Client: The patch we want to cover poses a mixed chemical problem. It is mostly helical, with phenylalanines and small nonpolar residues exposed at its centre, and acids and an arginine around them. A binder must bury grease without stranding charge. The target is a DUF2294 family protein from a Solirubrobacterales bacterium, and the binder is a nanobody. Here are both chains.
Target sequence: MSVQSGGTAGEAAAAEPREDVARSELQELAAAMVRFYKDAFGRGPTRARAYYVGSDTVIVLLEHSLTVAESNLAVLGEHQRLRDARVFFHYAVEGEMRSLVERVLGRRTVAFVSGIDTRQDLAAEIFTLAPEPDRGGRPR
Starting nanobody: QVQLVESGGGLVQAGGSLRLSCAASGSSIKDYIMGWYRQAPGKQRELVAAILRNGLTGYADSVKGRFTLSRDNAKNTVYLQMNSLKPEDTAVYYCNVLDEGLYWGQGTQVTVSS

A model of the two together, with the target as the first chain:
Amino acid sequence: MSVQSGGTAGEAAAAEPREDVARSELQELAAAMVRFYKDAFGRGPTRARAYYVGSDTVIVLLEHSLTVAESNLAVLGEHQRLRDARVFFHYAVEGEMRSLVERVLGRRTVAFVSGIDTRQDLAAEIFTLAPEPDRGGRPR
Amino acid sequence: QVQLVESGGGLVQAGGSLRLSCAASGSSIKDYIMGWYRQAPGKQRELVAAILRNGLTGYADSVKGRFTLSRDNAKNTVYLQMNSLKPEDTAVYYCNVLDEGLYWGQGTQVTVSS
């Protein structure tokens, strides 16, 4: 078994510190968004997932966030009313959601797109991010 | 079951102000997402202002900066302060809850003359 001097080389770098930081940030973002949804809309989603897309986009998917009463509206076929109200509310709290993303990710947000599928009870919050000034050396 | 009654409408000159009230009974309004809607003749009813359970408020672009929604939990009432009114604000105004709001009240007429 060989030992390398001058520094440990050689393991395929275990998930790079940057990748571990990114995974941790996304987990924190998803959890923060669940708490925000519960506080603002009355029910937190049962599952949330966050993903980076390329270098400048983050997507948060939130499942089962409709309240019992909202689900009753959906069962009664009031989908357009419910979508319109939820999208209105999502954009009403855009500033708070942007601030949450900016705090957790440490990057400024640029664009925001929000929507909900009231039949599947799936909401999406999509943010584009300002370019990082220096990408190469930022583990965290 | 929550019951909602709108009031405070009237005739006002352009540039004037009105405060609408939405008085609730039967349940505490702090537990609901409350919204103000309006319907002008020949138009669809539109959501113009909402207050979320945590107290955050949102407004349609056409009324931002002019309308302010507030909630007084002690009086179980939601208010819509409408400033700098324009003729295009003329409508019947309704309040409702998202969570249980299948029914619409009579509303309160707001008429803004030029």

Consultant: Number each chain sequentially from its first residue; these are not standard antibody numbers. Bear in mind that nothing here has been measured: the structures and every effect on binding are a model's predictions. In the starting model, binder residues Ile33, Leu47, Ala50, Leu52 and Leu98 cover the nonpolar centre around target Phe41, Phe88 and Phe89. Binder Arg53 and Asn54 sit beside target Asp39 and Ala40, while the third loop, CDR3, runs towards target Glu70, Leu73 and Arg81.

Client: Start with CDR2. Leu56 rests against target Val93 and Glu96. Is Leu56Ser good or bad for binding?

Consultant: Good, by prediction: the candidate comes out better than the starting design, so Ser56 is carried into the parent. The serine gives up the nonpolar contact and hydrogen-bonds to target Glu96. A small polar side chain probably suits the acid better than leucine does. Some CDR3 contacts shift too, so that bond may not be the whole story.

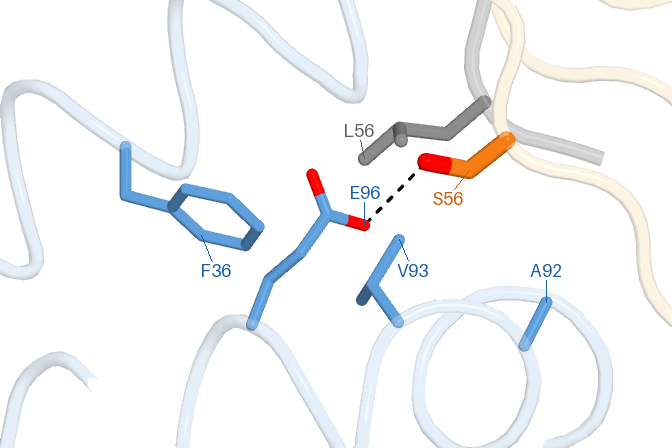
Leu56Ser, with the old side chain in gray, the new one in orange and target residues Phe36, Ala92, Val93 and Glu96 in blue. Each close-up shows one of several predicted models, with close polar atoms joined by dashes; some don't hold up in repeat predictions, and the text doesn't count them.

Client: Leu52, also in CDR2, packs on target Phe41 and Phe89. An aromatic side chain might cover more of that surface. What is the verdict on Leu52Phe?

Consultant: Detrimental, according to the model, and the parent keeps Leu52. Phe52 does reach further, touching target Ala92 and Val93 as well as both phenylalanines. Elsewhere, the backbone hydrogen bond from binder Gly101 to target Arg81 disappears. The larger ring may fit less comfortably here, but the contacts alone don't settle why. More contact is not automatically better binding.

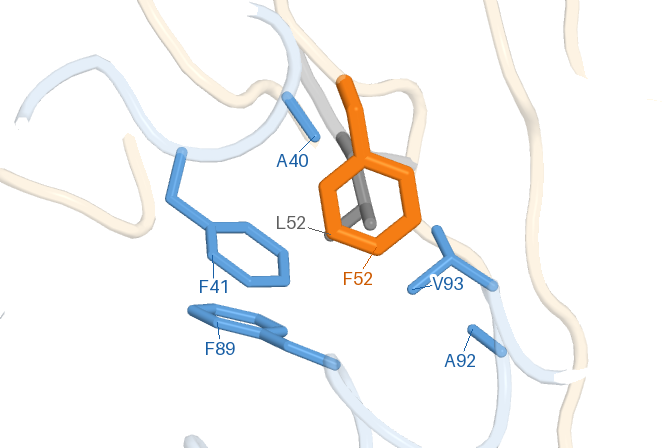
Leu52Phe beside target residues Ala40, Phe41, Phe89, Ala92 and Val93.

Client: Now CDR1. Ile33 packs on target Phe89. Choose one label for Ile33Leu: beneficial, detrimental or neutral.

Consultant: Detrimental, as predicted, so isoleucine stays. Leu33 still packs on Phe89 and adds target Phe41, so the contact list doesn't explain the loss. The two side chains have the same size and greasiness but branch differently, which suggests that shape matters at this position.

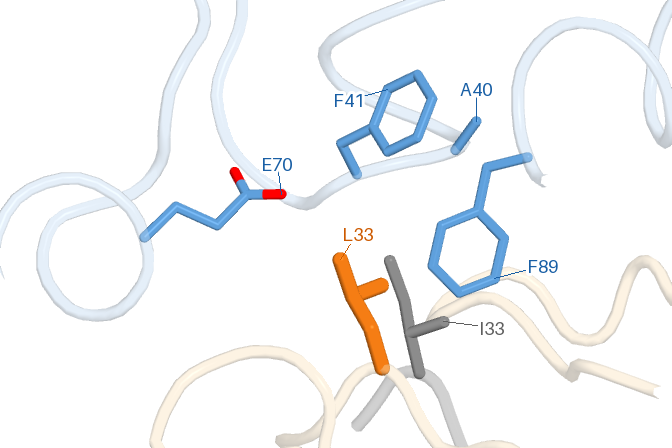
Ile33Leu beside target residues Ala40, Phe41, Glu70 and Phe89.

Client: Ala50 is a small CDR2 residue lying against target Phe88. Could Ala50Tyr give the binder a tighter hold on the target?

Consultant: No, a much looser hold is predicted, and Ala50 remains in the parent. The model can't place this candidate on the target with any confidence, so there are no new contacts to interpret. The likely problem is size: tyrosine is far bulkier than alanine, in a spot where the parent already sits close to the target.

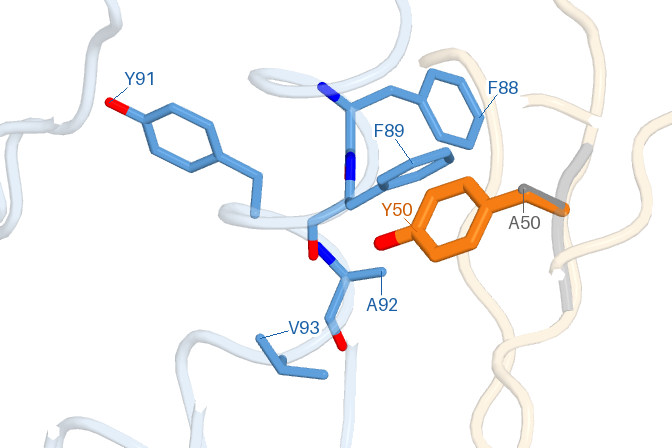
Ala50Tyr, laid onto the earlier design's pose, near target residues Phe88, Phe89, Tyr91, Ala92 and Val93.

Client: Back to Leu52, between target Phe41 and Phe89. What would you expect if Leu52Lys were applied to the binder and then tested?

Consultant: Expect much weaker binding, probably; the parent is unchanged. Again the model finds no docking it trusts. Lysine carries a positive charge, which is costly to bury against nonpolar surface, and that is the plausible reason. At this position phenylalanine is predicted to be worse than leucine, and lysine to be a far larger setback.

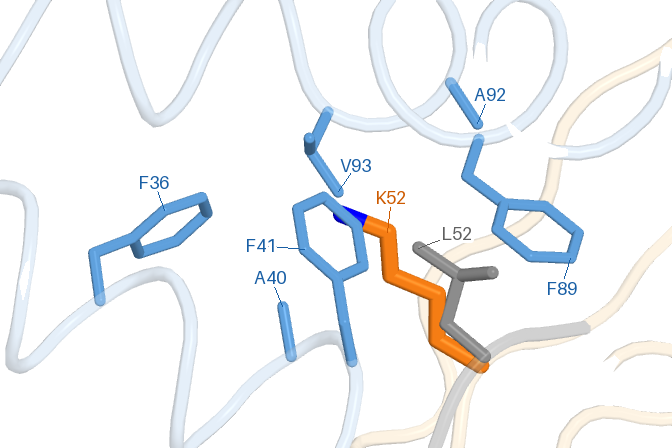
Leu52Lys, laid onto the earlier design's pose, near target residues Phe36, Ala40, Phe41, Phe89, Ala92 and Val93.

Client: Return to Ile33 and its packing on target Phe89. How should the Ile33Ala variant be ranked against the parent?

Consultant: Far below the parent, in the model's estimate, so Ile33 stays. The predicted complex loses its definition, leaving no reliable contacts to describe. Alanine is still nonpolar but much smaller, so it probably leaves the aromatic surface poorly covered.

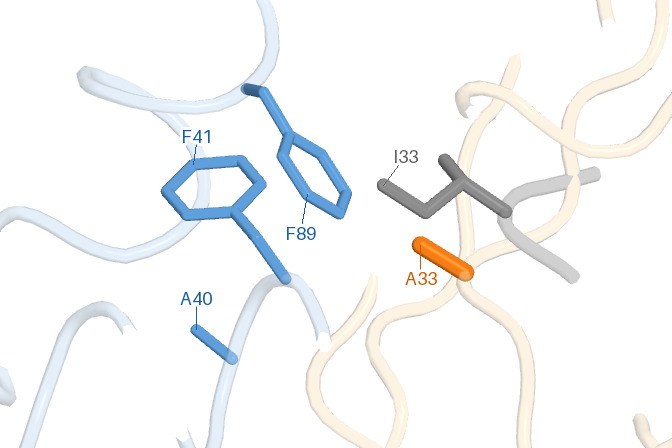
Ile33Ala beside target residues Ala40, Phe41 and Phe89.

Client: What about a polar side chain in the same place, where isoleucine meets Phe89? Is Ile33Asn good or bad for binding?

Consultant: Bad, and by a wide margin in the predictions. The parent keeps isoleucine. Here too, the model offers no dependable pose. Asparagine's amide prefers water or a hydrogen-bonding partner, and the nonpolar neighbours here are poor substitutes. Across the three replacements, leucine is the least harmful, which fits a need for a bulky nonpolar side chain.

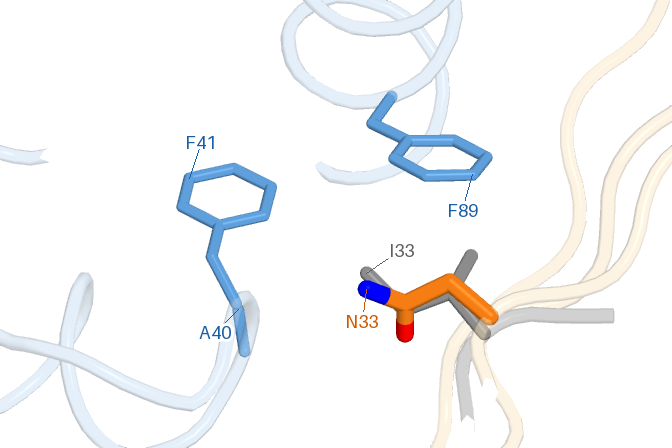
Ile33Asn beside target residues Ala40, Phe41 and Phe89.

Client: Move to CDR3. Asp99 makes only slight contact with target Phe41, Thr67, Ala69 and Glu70. What is the verdict on Asp99Lys, which reverses its charge?

Consultant: Beneficial, and the predicted gain is large. Lys99 joins Ser56 in the parent. Surprisingly, the lysine itself only grazes target Ala69 and shows no salt bridge. The likeliest benefit is removing a negative charge from the neighbourhood of target Glu70. Contacts also rearrange elsewhere: binder Arg53 now hydrogen-bonds to the backbone of target Asp39, and Asn54 forms a backbone-to-backbone hydrogen bond with the same residue. Those changes accompany the gain, but can't be shown to cause it.

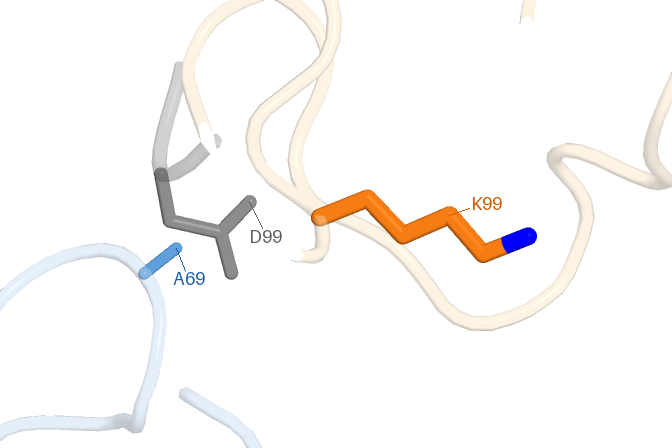
Asp99Lys near target residue Ala69, with the old binder laid onto the new pose.

Client: Further along CDR3, Leu102 packs on target Leu73. Choose one label for Leu102Glu: beneficial, detrimental or neutral.

Consultant: Beneficial, on the model's account, so Glu102 enters the parent alongside Ser56 and Lys99. Glu102 still packs on Leu73 and adds a salt bridge with target Arg81. Pairing opposite charges is a reasonable explanation, but a tentative one, because binder Ile33, Leu47 and Leu98 also pick up nonpolar contacts in this model.

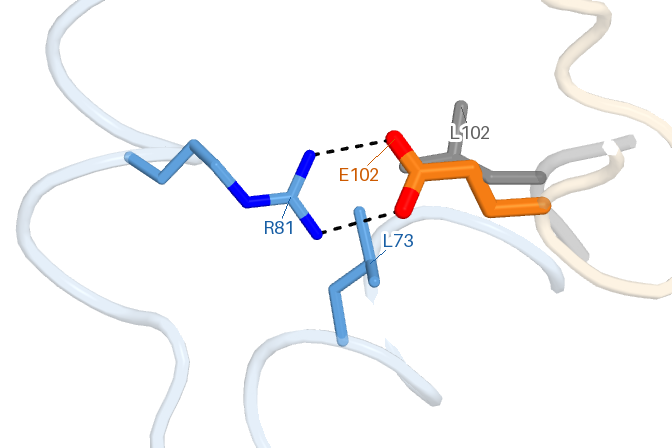
Leu102Glu beside target residues Leu73 and Arg81.

Client: That salt bridge can be tested by removing it. Glu102 touches Leu73 and pairs with Arg81. Could Glu102Val give the binder a tighter hold on the target?

Consultant: No, the hold is predicted to stay about the same, and the parent keeps Glu102. Val102 retains the packing on Leu73 but loses the salt bridge. So the charge pair is probably not essential, and it can't be given full credit for the gain over leucine. Glutamate and valine both look acceptable here; the contacts don't show why leucine does less well.

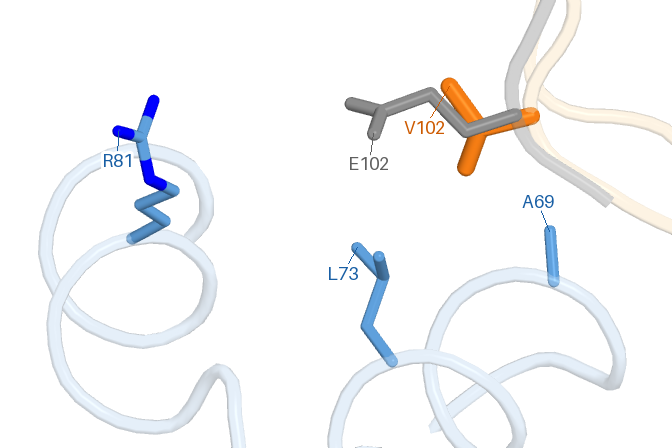
Glu102Val beside target residues Ala69, Leu73 and Arg81.

Client: In CDR2, Arg53 looks busy. Its side chain hydrogen-bonds to the backbone of target Asp39, forms a salt bridge with that residue and packs on Phe41, while its backbone hydrogen-bonds with the backbone of Ala40. What would you expect if Arg53Lys were applied and tested?

Consultant: Expect roughly unchanged binding, if the model is right; arginine remains in the parent. Lys53 packs on target Asp39, Phe41 and Gly42, and keeps the backbone link to Ala40. The salt bridge and the side chain's hydrogen bond are no longer seen. Their loss seems to cost little, perhaps because the backbone link and the packing on Phe41 persist.

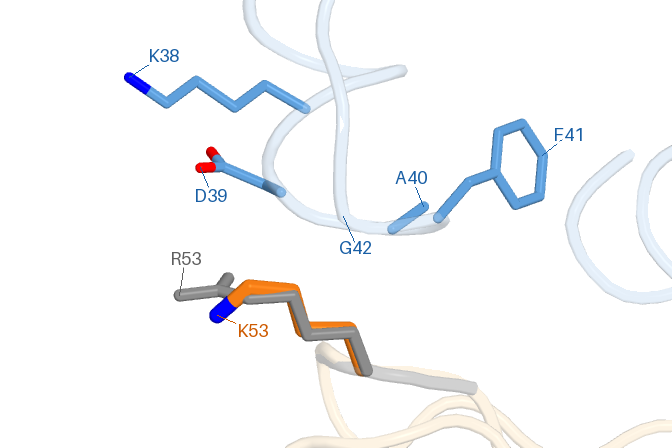
Arg53Lys beside target residues Lys38, Asp39, Ala40, Phe41 and Gly42.

Client: Its neighbour Asn54 hydrogen-bonds to target Asp39 through both side chain and backbone, and packs on Asp39 and Ala40. How should Asn54Val be ranked against the parent?

Consultant: Far below it, the model predicts, so Asn54 stays. No pose is credible enough to read contacts from. Valine can't make a side-chain hydrogen bond, so it would leave Asp39 without that polar partner, which is a likely part of the cost.

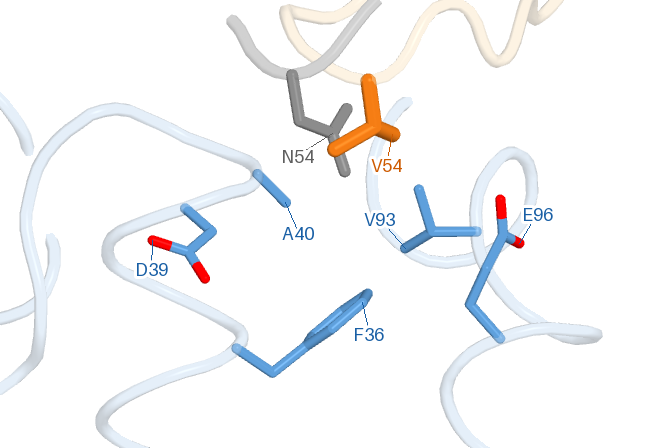
Asn54Val beside target residues Phe36, Asp39, Ala40, Val93 and Glu96.

Client: Then try a positive charge against that acid, in place of asparagine's hydrogen bonds to Asp39. Is Asn54Arg good or bad for binding?

Consultant: Bad, by prediction, though less severely than valine. The parent is unchanged. Arg54 does form a salt bridge with Asp39, but both of asparagine's hydrogen bonds there and its packing on Ala40 are gone. Binder Arg53 also gives up its own salt bridge with Asp39. A new charge pair apparently doesn't make up for asparagine's compact set of contacts.

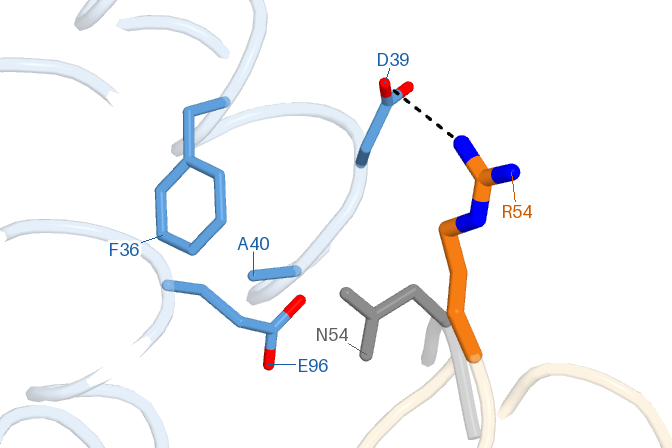
Asn54Arg beside target residues Phe36, Asp39, Ala40 and Glu96.

Client: Return to Arg53, with its polar contacts to Asp39, its packing on Phe41 and its backbone link to Ala40. What is the verdict on Arg53Ile, which removes the charge altogether?

Consultant: Neutral, as far as the model can tell, and the parent keeps arginine. Ile53 retains the backbone hydrogen bond with Ala40 and the packing on Phe41, but makes no polar side-chain contact with Asp39. Together with the lysine result, this suggests that a positive charge is optional here.

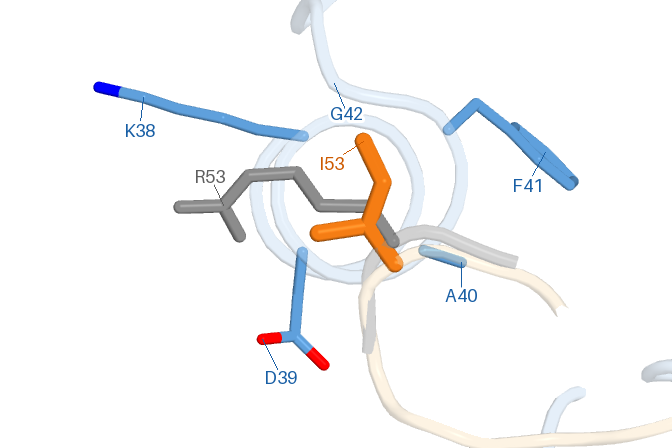
Arg53Ile beside target residues Lys38, Asp39, Ala40, Phe41 and Gly42.

Client: Gly58, near the end of CDR2, has no side chain and makes only slight contact with target Phe88 and Ala92. Choose one label for Gly58Ala: beneficial, detrimental or neutral.

Consultant: Detrimental, in the predictions, so glycine stays. Ala58 packs on both Phe88 and Ala92, yet the candidate falls behind. The added methyl group may crowd a tight spot. Arg53 loses its salt bridge with Asp39 as well, but the Arg53 replacements suggest that this alone matters little.

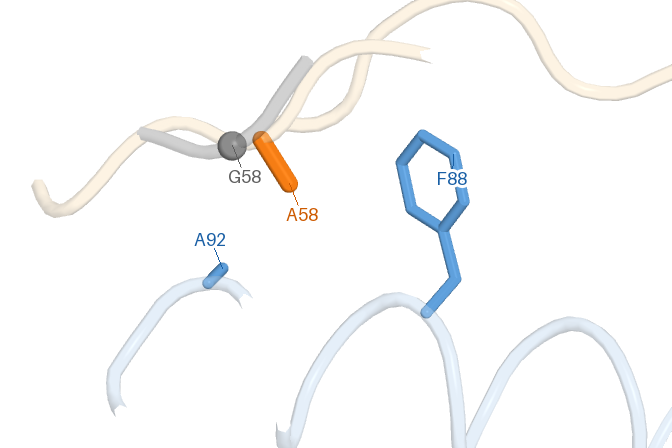
Gly58Ala beside target residues Phe88 and Ala92.

Client: And Asn54 once more, with its hydrogen bonds to Asp39 and its packing on Ala40. Could Asn54Trp give the binder a tighter hold on the target?

Consultant: No, a far looser hold is predicted, and Asn54 is retained. The model gives no pose worth interpreting. Tryptophan is much larger and can't reproduce asparagine's amide contacts, so both size and polarity probably count against it.

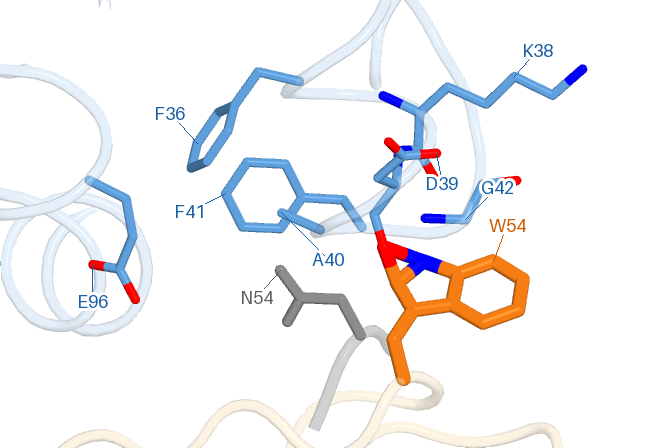
Asn54Trp beside target residues Phe36, Lys38, Asp39, Ala40, Phe41, Gly42 and Glu96.

Client: Which design stands as the best overall, then?

Consultant: The parent carrying Leu56Ser, Asp99Lys and Leu102Glu. It is predicted to bind far better than the starting nanobody, with a confident modelled interface. Whether it truly binds remains unknown.
Best design: QVQLVESGGGLVQAGGSLRLSCAASGSSIKDYIMGWYRQAPGKQRELVAAILRNGSTGYADSVKGRFTLSRDNAKNTVYLQMNSLKPEDTAVYYCNVLKEGEYWGQGTQVTVSS

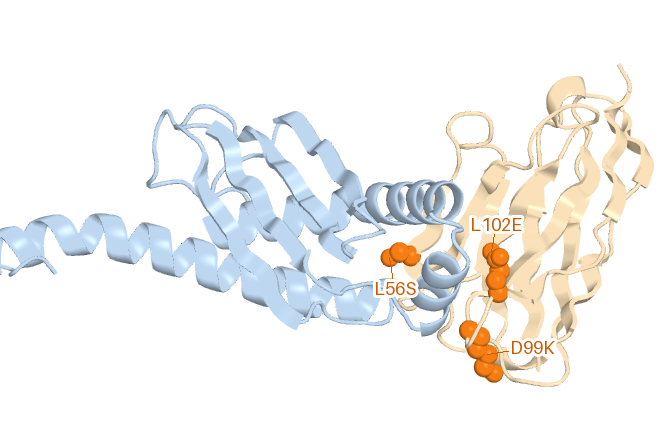
The whole final complex, with the target in pale blue, the binder in pale orange and the side chains that differ from the start as orange spheres.

Client: What does this target want from a binder?

Consultant: The predictions favor a nonpolar core with polar residues placed around it. At position 33, keep isoleucine against Phe41 and Phe89; leucine is a step down, while alanine and asparagine are severe losses. At 52, keep leucine and avoid lysine especially. Position 50 should probably stay small, though only tyrosine tests that, and glycine is preferred over alanine at 58. Leu47 and Leu98 also cover the aromatic patch, but no replacement probes them.

Around that core, keep asparagine at 54 to meet Asp39: valine, arginine and tryptophan all do worse. Serine is preferred over leucine at 56, near Glu96. At 99, lysine is strongly favored over aspartate, which argues against placing an acid near Glu70. Position 102 accepts glutamate or valine in preference to leucine, so the salt bridge to Arg81 looks helpful at most. Position 53 tolerates arginine, lysine or isoleucine. The broader lesson is to judge a mutation by what it displaces as well as what it touches, since several candidates gain contacts and are still predicted to bind less well.